Side-chain swaps in a nanobody designed against a Holliday junction resolvase

The target was a Holliday junction resolvase from Caudoviricetes, or possibly one domain of it: MFLICLDPSLNSYGYAIFDIRNKPKLLNYGHINNNHFETKDEGKKLIHLEMFLSTLRQNYFPHKVVKEEWVNQAGLSGYKLALVHGITNKVFAFSEVEELNNKSFKKDFTGNGSASKEDVENEVKKYSKRIWHKNKELNFLTDDASDSVGIGIHWLVQNEYLPKL

The starting nanobody, numbered sequentially like the target, was: QVQLVESGGGLVQAGGSLRLSCAASGFTFRILATYWYRQAPGKEREWVAAIILGSGDARYADSVKGRFTISRDNAKNTVYLQMNSLKPEDTAVYYCNVLYDDEEYGLKWYWGQGTQVTVSA

The predicted pose of the binder on its target:
Amino acid sequence: MFLICLDPSLNSYGYAIFDIRNKPKLLNYGHINNNHFETKDEGKKLIHLEMFLSTLRQNYFPHKVVKEEWVNQAGLSGYKLALVHGITNKVFAFSEVEELNNKSFKKDFTGNGSASKEDVENEVKKYSKRIWHKNKELNFLTDDASDSVGIGIHWLVQNEYLPKL
Amino acid sequence: QVQLVESGGGLVQAGGSLRLSCAASGFTFRILATYWYRQAPGKEREWVAAIILGSGDARYADSVKGRFTISRDNAKNTVYLQMNSLKPEDTAVYYCNVLYDDEEYGLKWYWGQGTQVTVSA
Repeated sequence: MFLICLDPSLNSYGYAIFDIRNKPKLLNYGHINNNHFETKDEGKKLIHLEMFLSTLRQNYFPHKVVKEEWVNQAGLSGYKLALVHGITNKVFAFSEVEELNNKSFKKDFTGNGSASKEDVENEVKKYSKRIWHKNKELNFLTDDASDSVGIGIHWLVQNEYLPKL
Repeated sequence: QVQLVESGGGLVQAGGSLRLSCAASGFTFRILATYWYRQAPGKEREWVAAIILGSGDARYADSVKGRFTISRDNAKNTVYLQMNSLKPEDTAVYYCNVLYDDEEYGLKWYWGQGTQVTVSA
């Protein structure tokens, strides 16, 4: 079984993929940068994200999905985030999906419910030797990728695939 | 490294056909999907079609559905866009866009340089 870990965002959609059939292995992580299209049409950005997520769904099967819980917020940012979560839920409608509350995740994972992105990244790096099969340190070009990997590690610890470090 | 070569564009009369190619080399087993986009002068780039190489599943924009067909040739590591019943409004630069699994850096998008399609009345 694979674990697909998502940190939804319209412009920088975070992801991490673990193989959990044996010892957990981080296969892929990163973000999808949607600014390349140079359009403000959310519909076109959502088409791109839908195709990306569909590609993950089909290439990593069977799988479980763990994603950050949608937090309702006002204004244009809240509207855009709701669209992104809507398309994510649509793509994985027939998958087993677990949502994690951001504050609970941060508290349990780092010991601080108000942990910074850097705090999450530092905690993720403690697990590098256990989950990362490459001879390089994990490299996070965006905080969204460290959160996606962190969400995955947190789930693996809670489900007894990894010991808490 | 991944290298993309687009071809098959040109000038065609309305009602005619063209076949675009997007050939990839380098890391052919790790290409997960191929997308076609187009951009007319003064307009935003728009999605046209996509194929997921693992399953062969294909999707199309409403504006081209029934006229365009996306397909693949695994032996040549090439994705094709067959464009039939072409209209003047199909005139654009057509780009292929490849989702590639880079073992070191994760999933990445690579864009081709584009190929011009011009449909005359």

All structures and effects on binding described here were computed, and none was measured.

The first variant, Arg59Lys/Leu99Thr, altered binder Arg59 in CDR2, which paired with target Glu50 and lay against Met51, and Leu99 in CDR3, which rested on target Phe52 and Thr55. The swaps appeared to leave predicted affinity lower than in the working design, the best sequence so far. No reliable pose emerged. Shorter reach or lost hydrophobic surface could have been responsible.

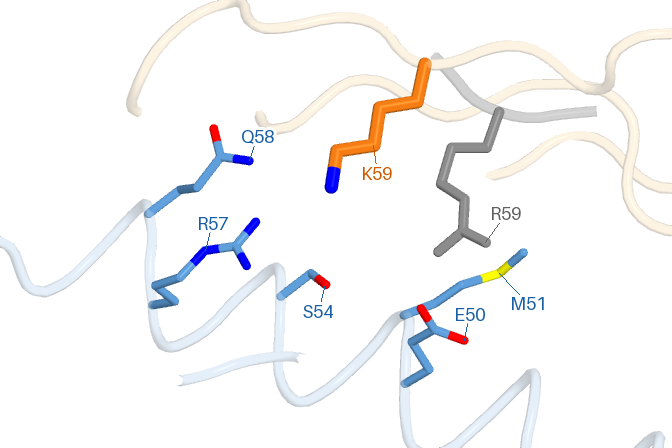
Arg59Lys near target Glu50 and Met51, with the old side chain gray, the new one orange and target residues blue. Here and below, any dashes link polar atoms that lie close in one sampled model; only those that persist from model to model count as bonds in the text.

Tyr35Arg/Leu99Phe replaced the same leucine and the binder's CDR1 tyrosine, which packed against target Met51 and hydrogen-bonded to its backbone. The variant's predicted affinity decreased. It could not be docked with confidence, perhaps because a charge or a bulkier ring fitted this largely nonpolar patch poorly.

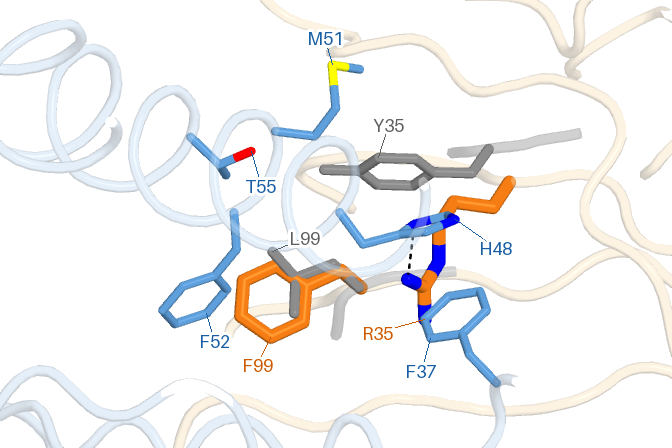
Tyr35Arg/Leu99Phe among target Phe37, His48, Met51, Phe52 and Thr55.

Ile52Thr concerned a CDR2 residue lying against target Ser54 and Gln58. Relative to the working design, modelled affinity was lowered. The binding mode again became uncertain, suggesting that the smaller, polar threonine covered the target helix inadequately.

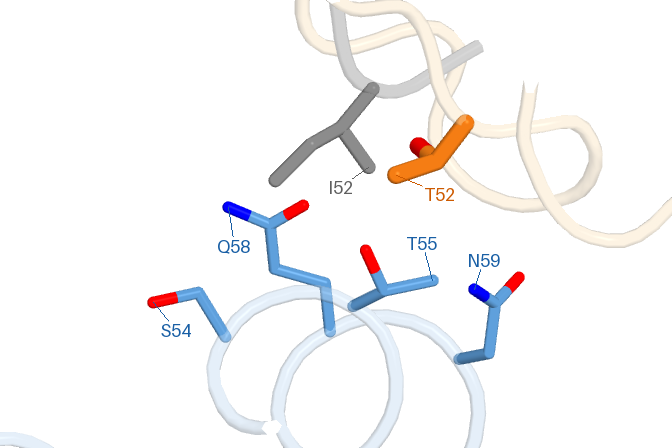
Ile52Thr beside target Ser54, Thr55, Gln58 and Asn59.

In CDR3, Asp101Tyr removed a carboxylate hydrogen-bonded to target Asn28. The change decreased the binder's expected affinity. No dependable complex was obtained, and a large ring may have been unable to replace the short polar link.

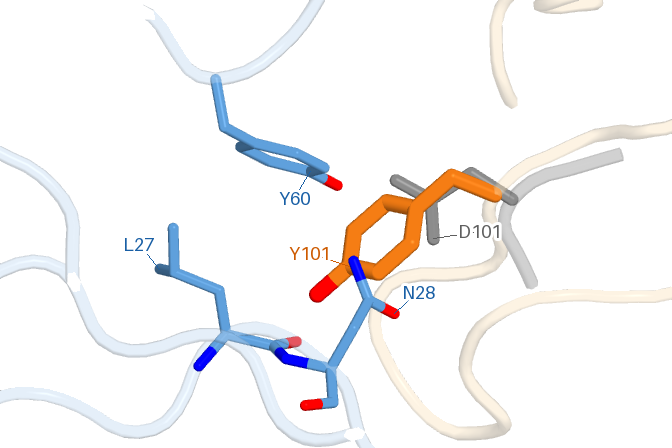
Asp101Tyr, laid onto the earlier design's pose, near target Leu27, Asn28 and Tyr60.

Glu104Gly removed a CDR3 side chain that leaned on target Lys136. With this swap, predicted affinity rose. The glycine only grazed target Leu27, Asn28, Tyr29 and Trp132, but the backbones of binder Leu32 and Gly54 gained hydrogen bonds to target Asn59. Greater freedom in the loop may have let the whole binder settle better. The swap entered the working design.

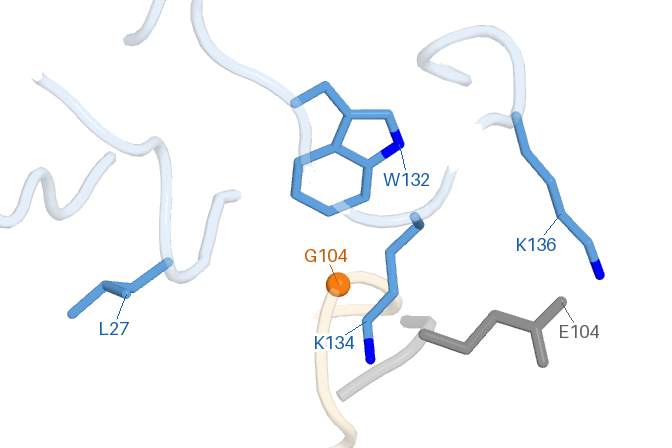
Glu104Gly near target Leu27, Trp132, Lys134 and Lys136.

Leu53Ile altered a CDR2 residue with no persistent target contact. It seemed to leave computed affinity lower. Isoleucine made no lasting contact either, but neighbouring Gly54 lost its bond to target Asn59, possibly because branching close to the backbone disturbed the loop.

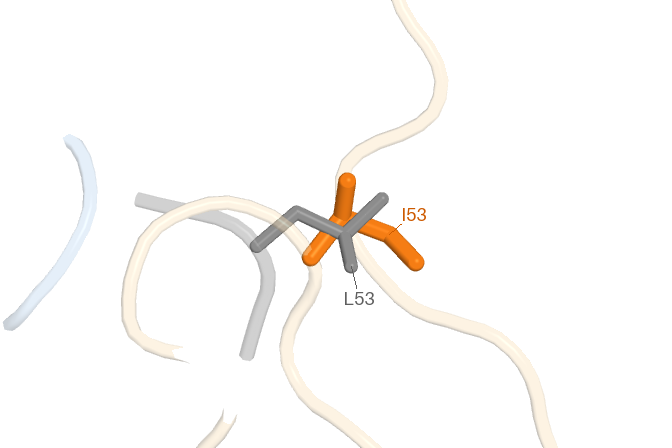
Leu53Ile, with no target residue close enough to be drawn.

Gly54Arg/Gly104Glu replaced the CDR2 glycine bonded to target Asn59 and restored glutamate where glycine had brushed the strand around target Asn28. This variant's predicted affinity decreased. Arg54 lay against target Gln58, Glu104 found no stable partner, and binder Leu32 lost its bond to Asn59. Undoing the earlier gain at position 104 was a plausible cause, although the swaps were not separated.

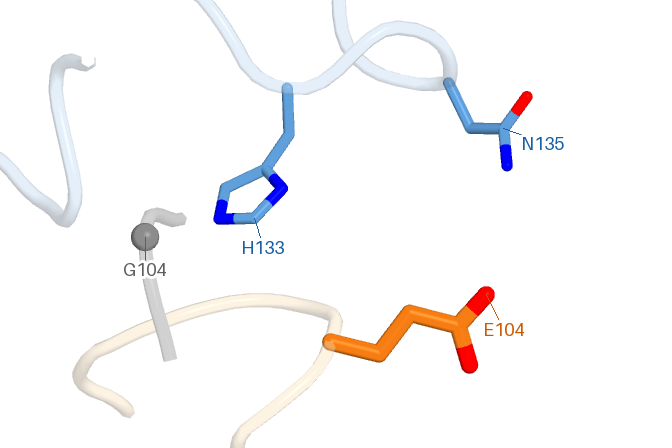
Gly104Glu, with the old binder laid onto the new pose, near target His133 and Asn135.

Asp101Ser shortened the binder aspartate, which by now hydrogen-bonded to target Asn28 and Tyr60. Modelled affinity was lowered relative to the working design. Serine scarcely reached either residue, and the backbone of binder Gly106 lost its bond to Asn28. As tyrosine had also fared worse here, the carboxylate probably helped to anchor CDR3.

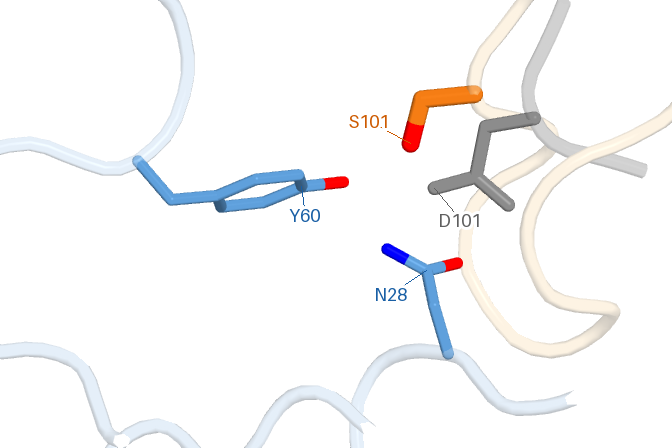
Asp101Ser beside target Asn28 and Tyr60.

Tyr105Pro replaced a CDR3 ring that only skimmed target Tyr29 and Lys136. The change greatly increased the binder's predicted affinity. Proline packed against Tyr29, binder Gly106 formed a backbone-to-backbone hydrogen bond with that residue, and binder Arg30 bonded to the backbone of target Asn59. Proline probably held the loop in a shape suited to the target strand, and it was carried forward.

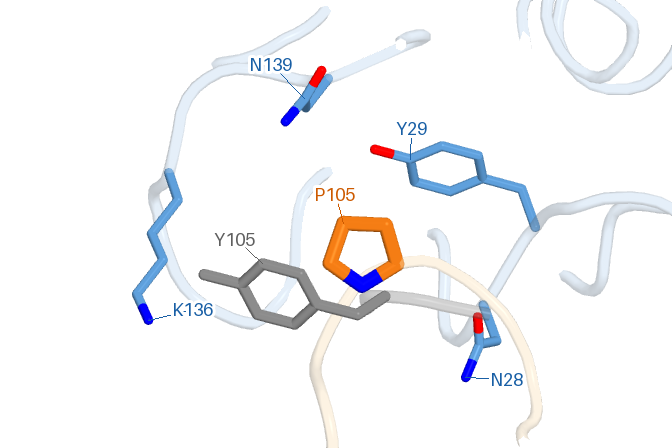
Tyr105Pro near target Asn28, Tyr29, Lys136 and Asn139.

Leu32Pro changed a CDR1 residue that touched target Asn59 and bonded to it through the backbone. With this swap, expected affinity fell sharply. No credible pose remained. Proline lacks an amide hydrogen and restricts backbone angles, so it may have distorted CDR1.

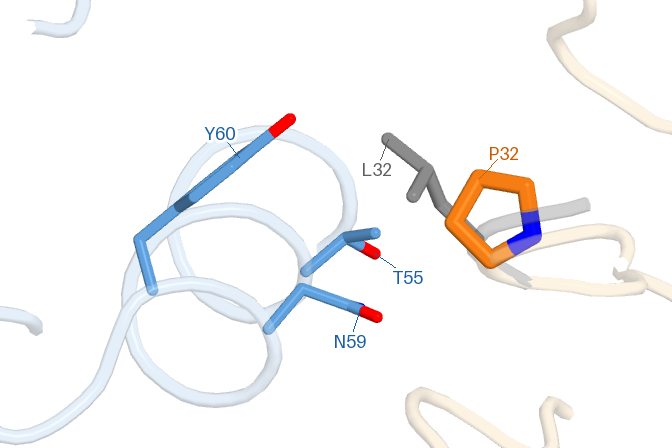
Leu32Pro, laid onto the earlier design's pose, near target Thr55, Asn59 and Tyr60.

Trp109Phe reduced the CDR3 ring lying against target His36 and Phe52. The swap appeared to leave predicted affinity about where it was. Phenylalanine kept His36 and met target Ile32 and Phe37 in place of Phe52, so either aromatic residue seemed adequate. The working design retained tryptophan.

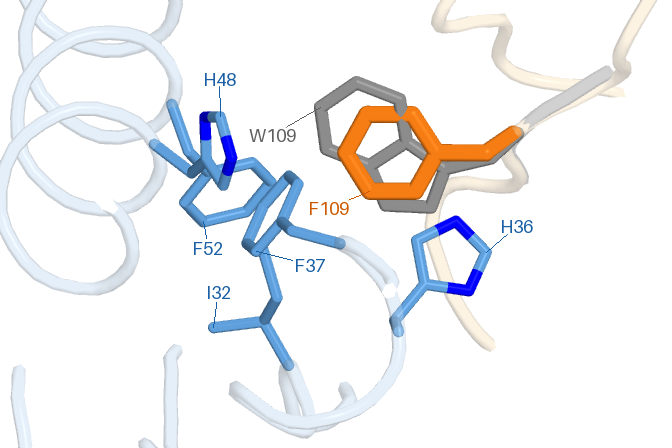
Trp109Phe among target Ile32, His36, Phe37, His48 and Phe52.

Ala33Leu/Gly54Arg enlarged CDR1 Ala33, which sat on target Thr55, and CDR2 Gly54, now only in glancing contact with target Asn59. The variant's computed affinity increased. The pose shifted, placing Leu33 on target Met51, while Arg54 lay along target Gln58 and Asn59 and bonded to the Gln58 backbone. Binder Tyr35 gained target Phe37 and a hydrogen bond to His48, though binder Arg30 and Leu32 lost their bonds to Asn59. Fuller coverage of the helix probably outweighed these losses. Both swaps were kept, and neither could be credited alone.

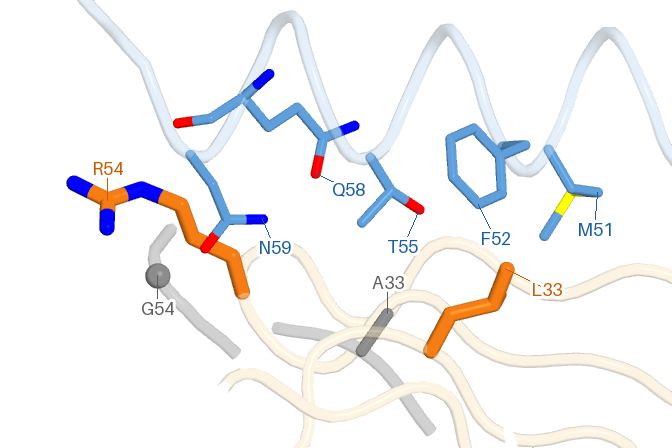
Ala33Leu/Gly54Arg along target Met51, Phe52, Thr55, Gln58 and Asn59.

Asp57Glu lengthened a CDR2 side chain hydrogen-bonded to target Gln58. Relative to the working design, predicted affinity was neither appreciably raised nor lowered. Glutamate made the same bond, and binder Ile52 picked up target Thr55. Either acid apparently served, and aspartate stayed.

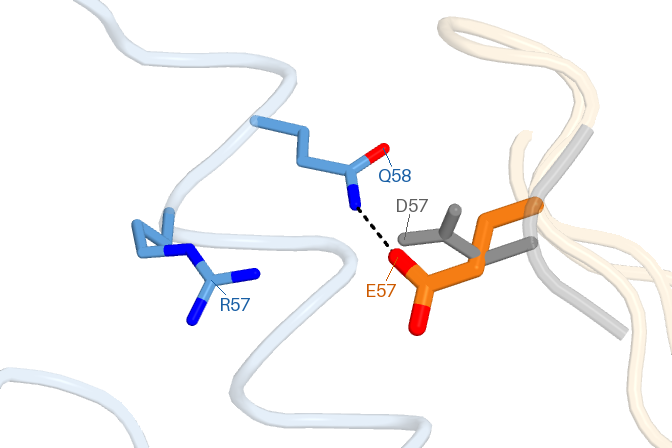
Asp57Glu beside target Arg57 and Gln58.

Leu33Ser/Pro105Glu put polar residues where the binder packed against target Met51 and Tyr29, respectively. Together the changes greatly decreased modelled affinity. Ser33 hardly touched target Thr55, Glu105 formed a salt bridge with target Lys136, and binder Tyr35 lost Phe37 and its bond to His48. The new charge pair seemingly could not compensate for losing nonpolar contacts at both sites.

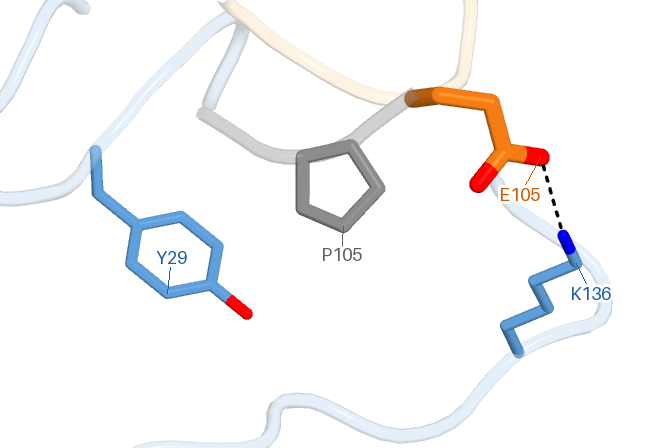
Pro105Glu near target Tyr29 and Lys136.

Leu33Ile/Tyr35Phe altered the binder leucine on target Met51 and the tyrosine that contacted target His36, Phe37, His48 and Met51 and hydrogen-bonded to His48. With these swaps, predicted affinity fell steeply. Ile33 still met Met51, but Phe35 retained only packing against His48, and binder Asn97 lost its bond to His36. The missing hydroxyl was a likely cause, although the altered branching at position 33 could also have contributed.

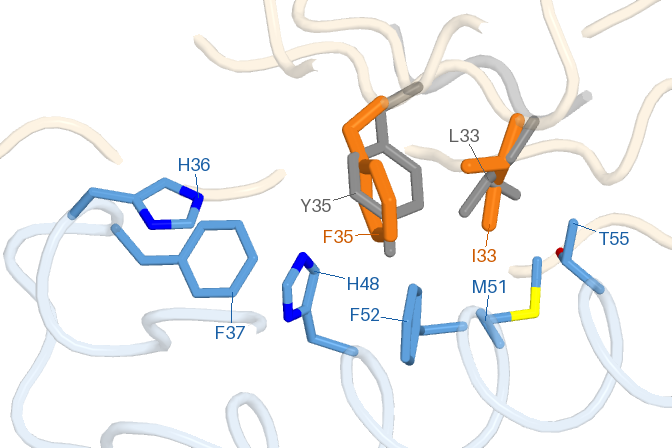
Leu33Ile/Tyr35Phe among target His36, Phe37, His48, Met51, Phe52 and Thr55.

Asp57Glu/Gly106Pro changed the binder acid bonded to target Gln58 and the CDR3 glycine whose backbone bonded to target Asn28 and Tyr29. The pair appeared to leave predicted affinity higher. Glu57 kept its bond, Pro106 gave up the glycine's bonds for light contact around target Tyr15, Asn28 and Tyr29, and binder Leu107 gained packing on target Phe52. Since Asp57Glu alone had been neutral, the proline probably supplied the gain, perhaps by stiffening the loop. Both swaps joined the working design.

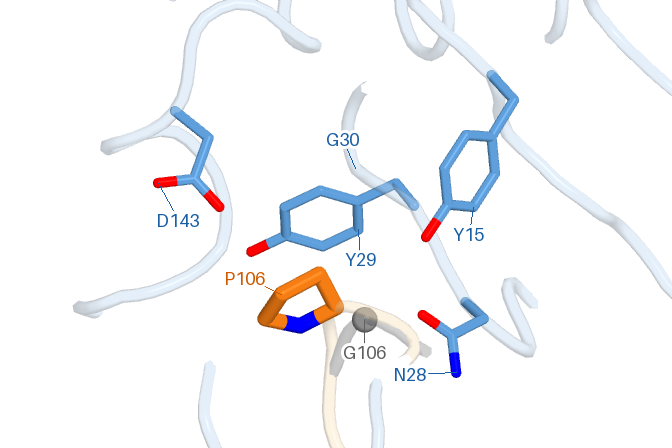
Gly106Pro near target Tyr15, Asn28, Tyr29, Gly30 and Asp143.

Pro105Glu, this time alone, replaced the binder proline resting on target Tyr29. The variant's expected affinity decreased. Glutamate formed a salt bridge with target Lys134 but no longer packed against Tyr29. As before, pairing with a lysine seemed a poor substitute for the proline's fit and rigidity.

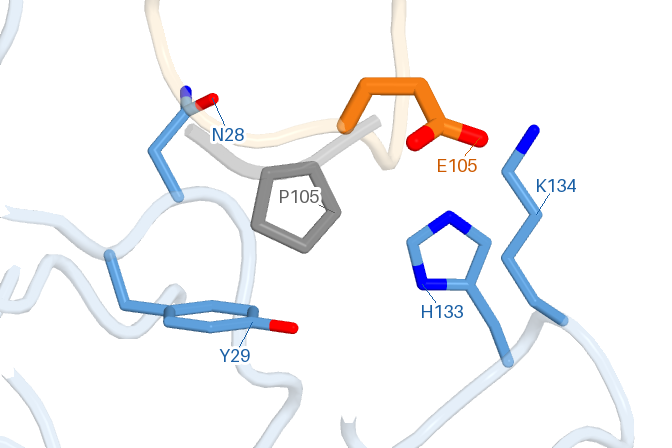
Pro105Glu near target Asn28, Tyr29, His133 and Lys134.

Arg30Lys/Ile52Leu involved CDR1 Arg30, hydrogen-bonded to target Asn59, and CDR2 Ile52, spread across target Met51, Ser54, Thr55 and Gln58. Predicted affinity was essentially level with that of the working design. Both replacements reproduced these contacts, presumably because they preserved charge and hydrophobic bulk, respectively. Neither was adopted.

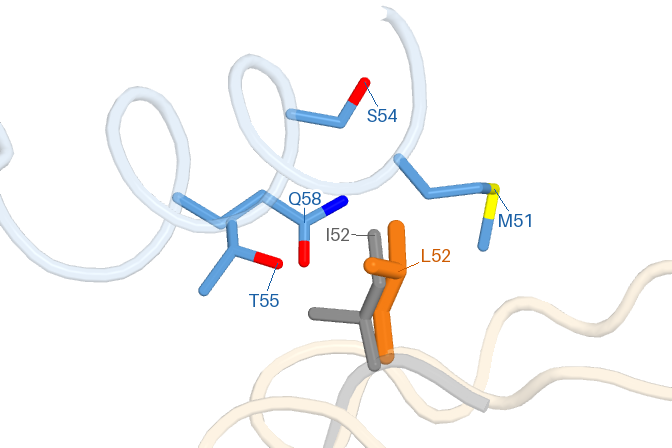
Ile52Leu against target Met51, Ser54, Thr55 and Gln58.

The best design overall carried Ala33Leu/Gly54Arg/Asp57Glu/Glu104Gly/Tyr105Pro/Gly106Pro. Its interface was modelled with confidence, and its predicted affinity was far above that of the starting nanobody.

Its sequence was: QVQLVESGGGLVQAGGSLRLSCAASGFTFRILLTYWYRQAPGKEREWVAAIILRSGEARYADSVKGRFTISRDNAKNTVYLQMNSLKPEDTAVYYCNVLYDDEGPPLKWYWGQGTQVTVSA

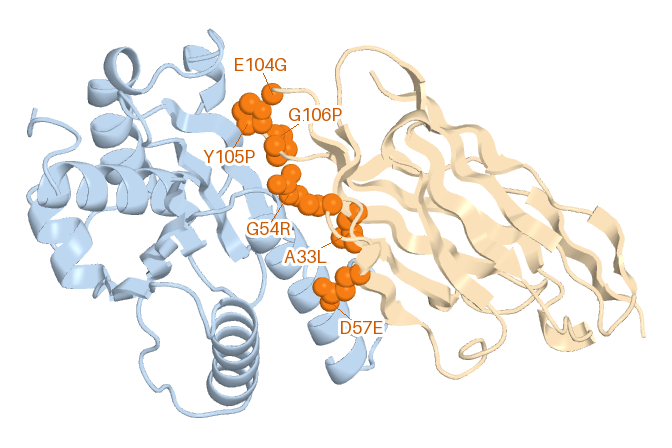
The whole final complex, with the target pale blue, the binder pale orange and side chains differing from the start as orange spheres.

Taken together, the predictions favored hydrophobic cover for the target helix around Met51, Phe52 and Thr55, supplied by binder Leu32, Leu33, Leu99, isoleucine or leucine at 52, and an aromatic ring at 109. They favored binder Tyr35 against target Phe37 and His48, and polar partners along the helix: Arg59 for target Glu50, Arg54 and either acid at 57 for Gln58, and arginine or lysine at 30 for Asn59. Support for binder positions 30, 33, 35, 54, 59 and 99 came only from paired swaps. Against the target strand at Asn28 and Tyr29, the preferred CDR3 kept Asp101 and followed Gly104 with prolines at 105 and 106.

The predictions disfavored proline at binder position 32, threonine at 52, isoleucine at 53, and serine or tyrosine at 101, as well as the paired swaps that removed Tyr35 or Leu99. They also argued against glutamate at 104 or 105, where a well-shaped loop appeared to matter more than charge pairing with the target's nearby lysines.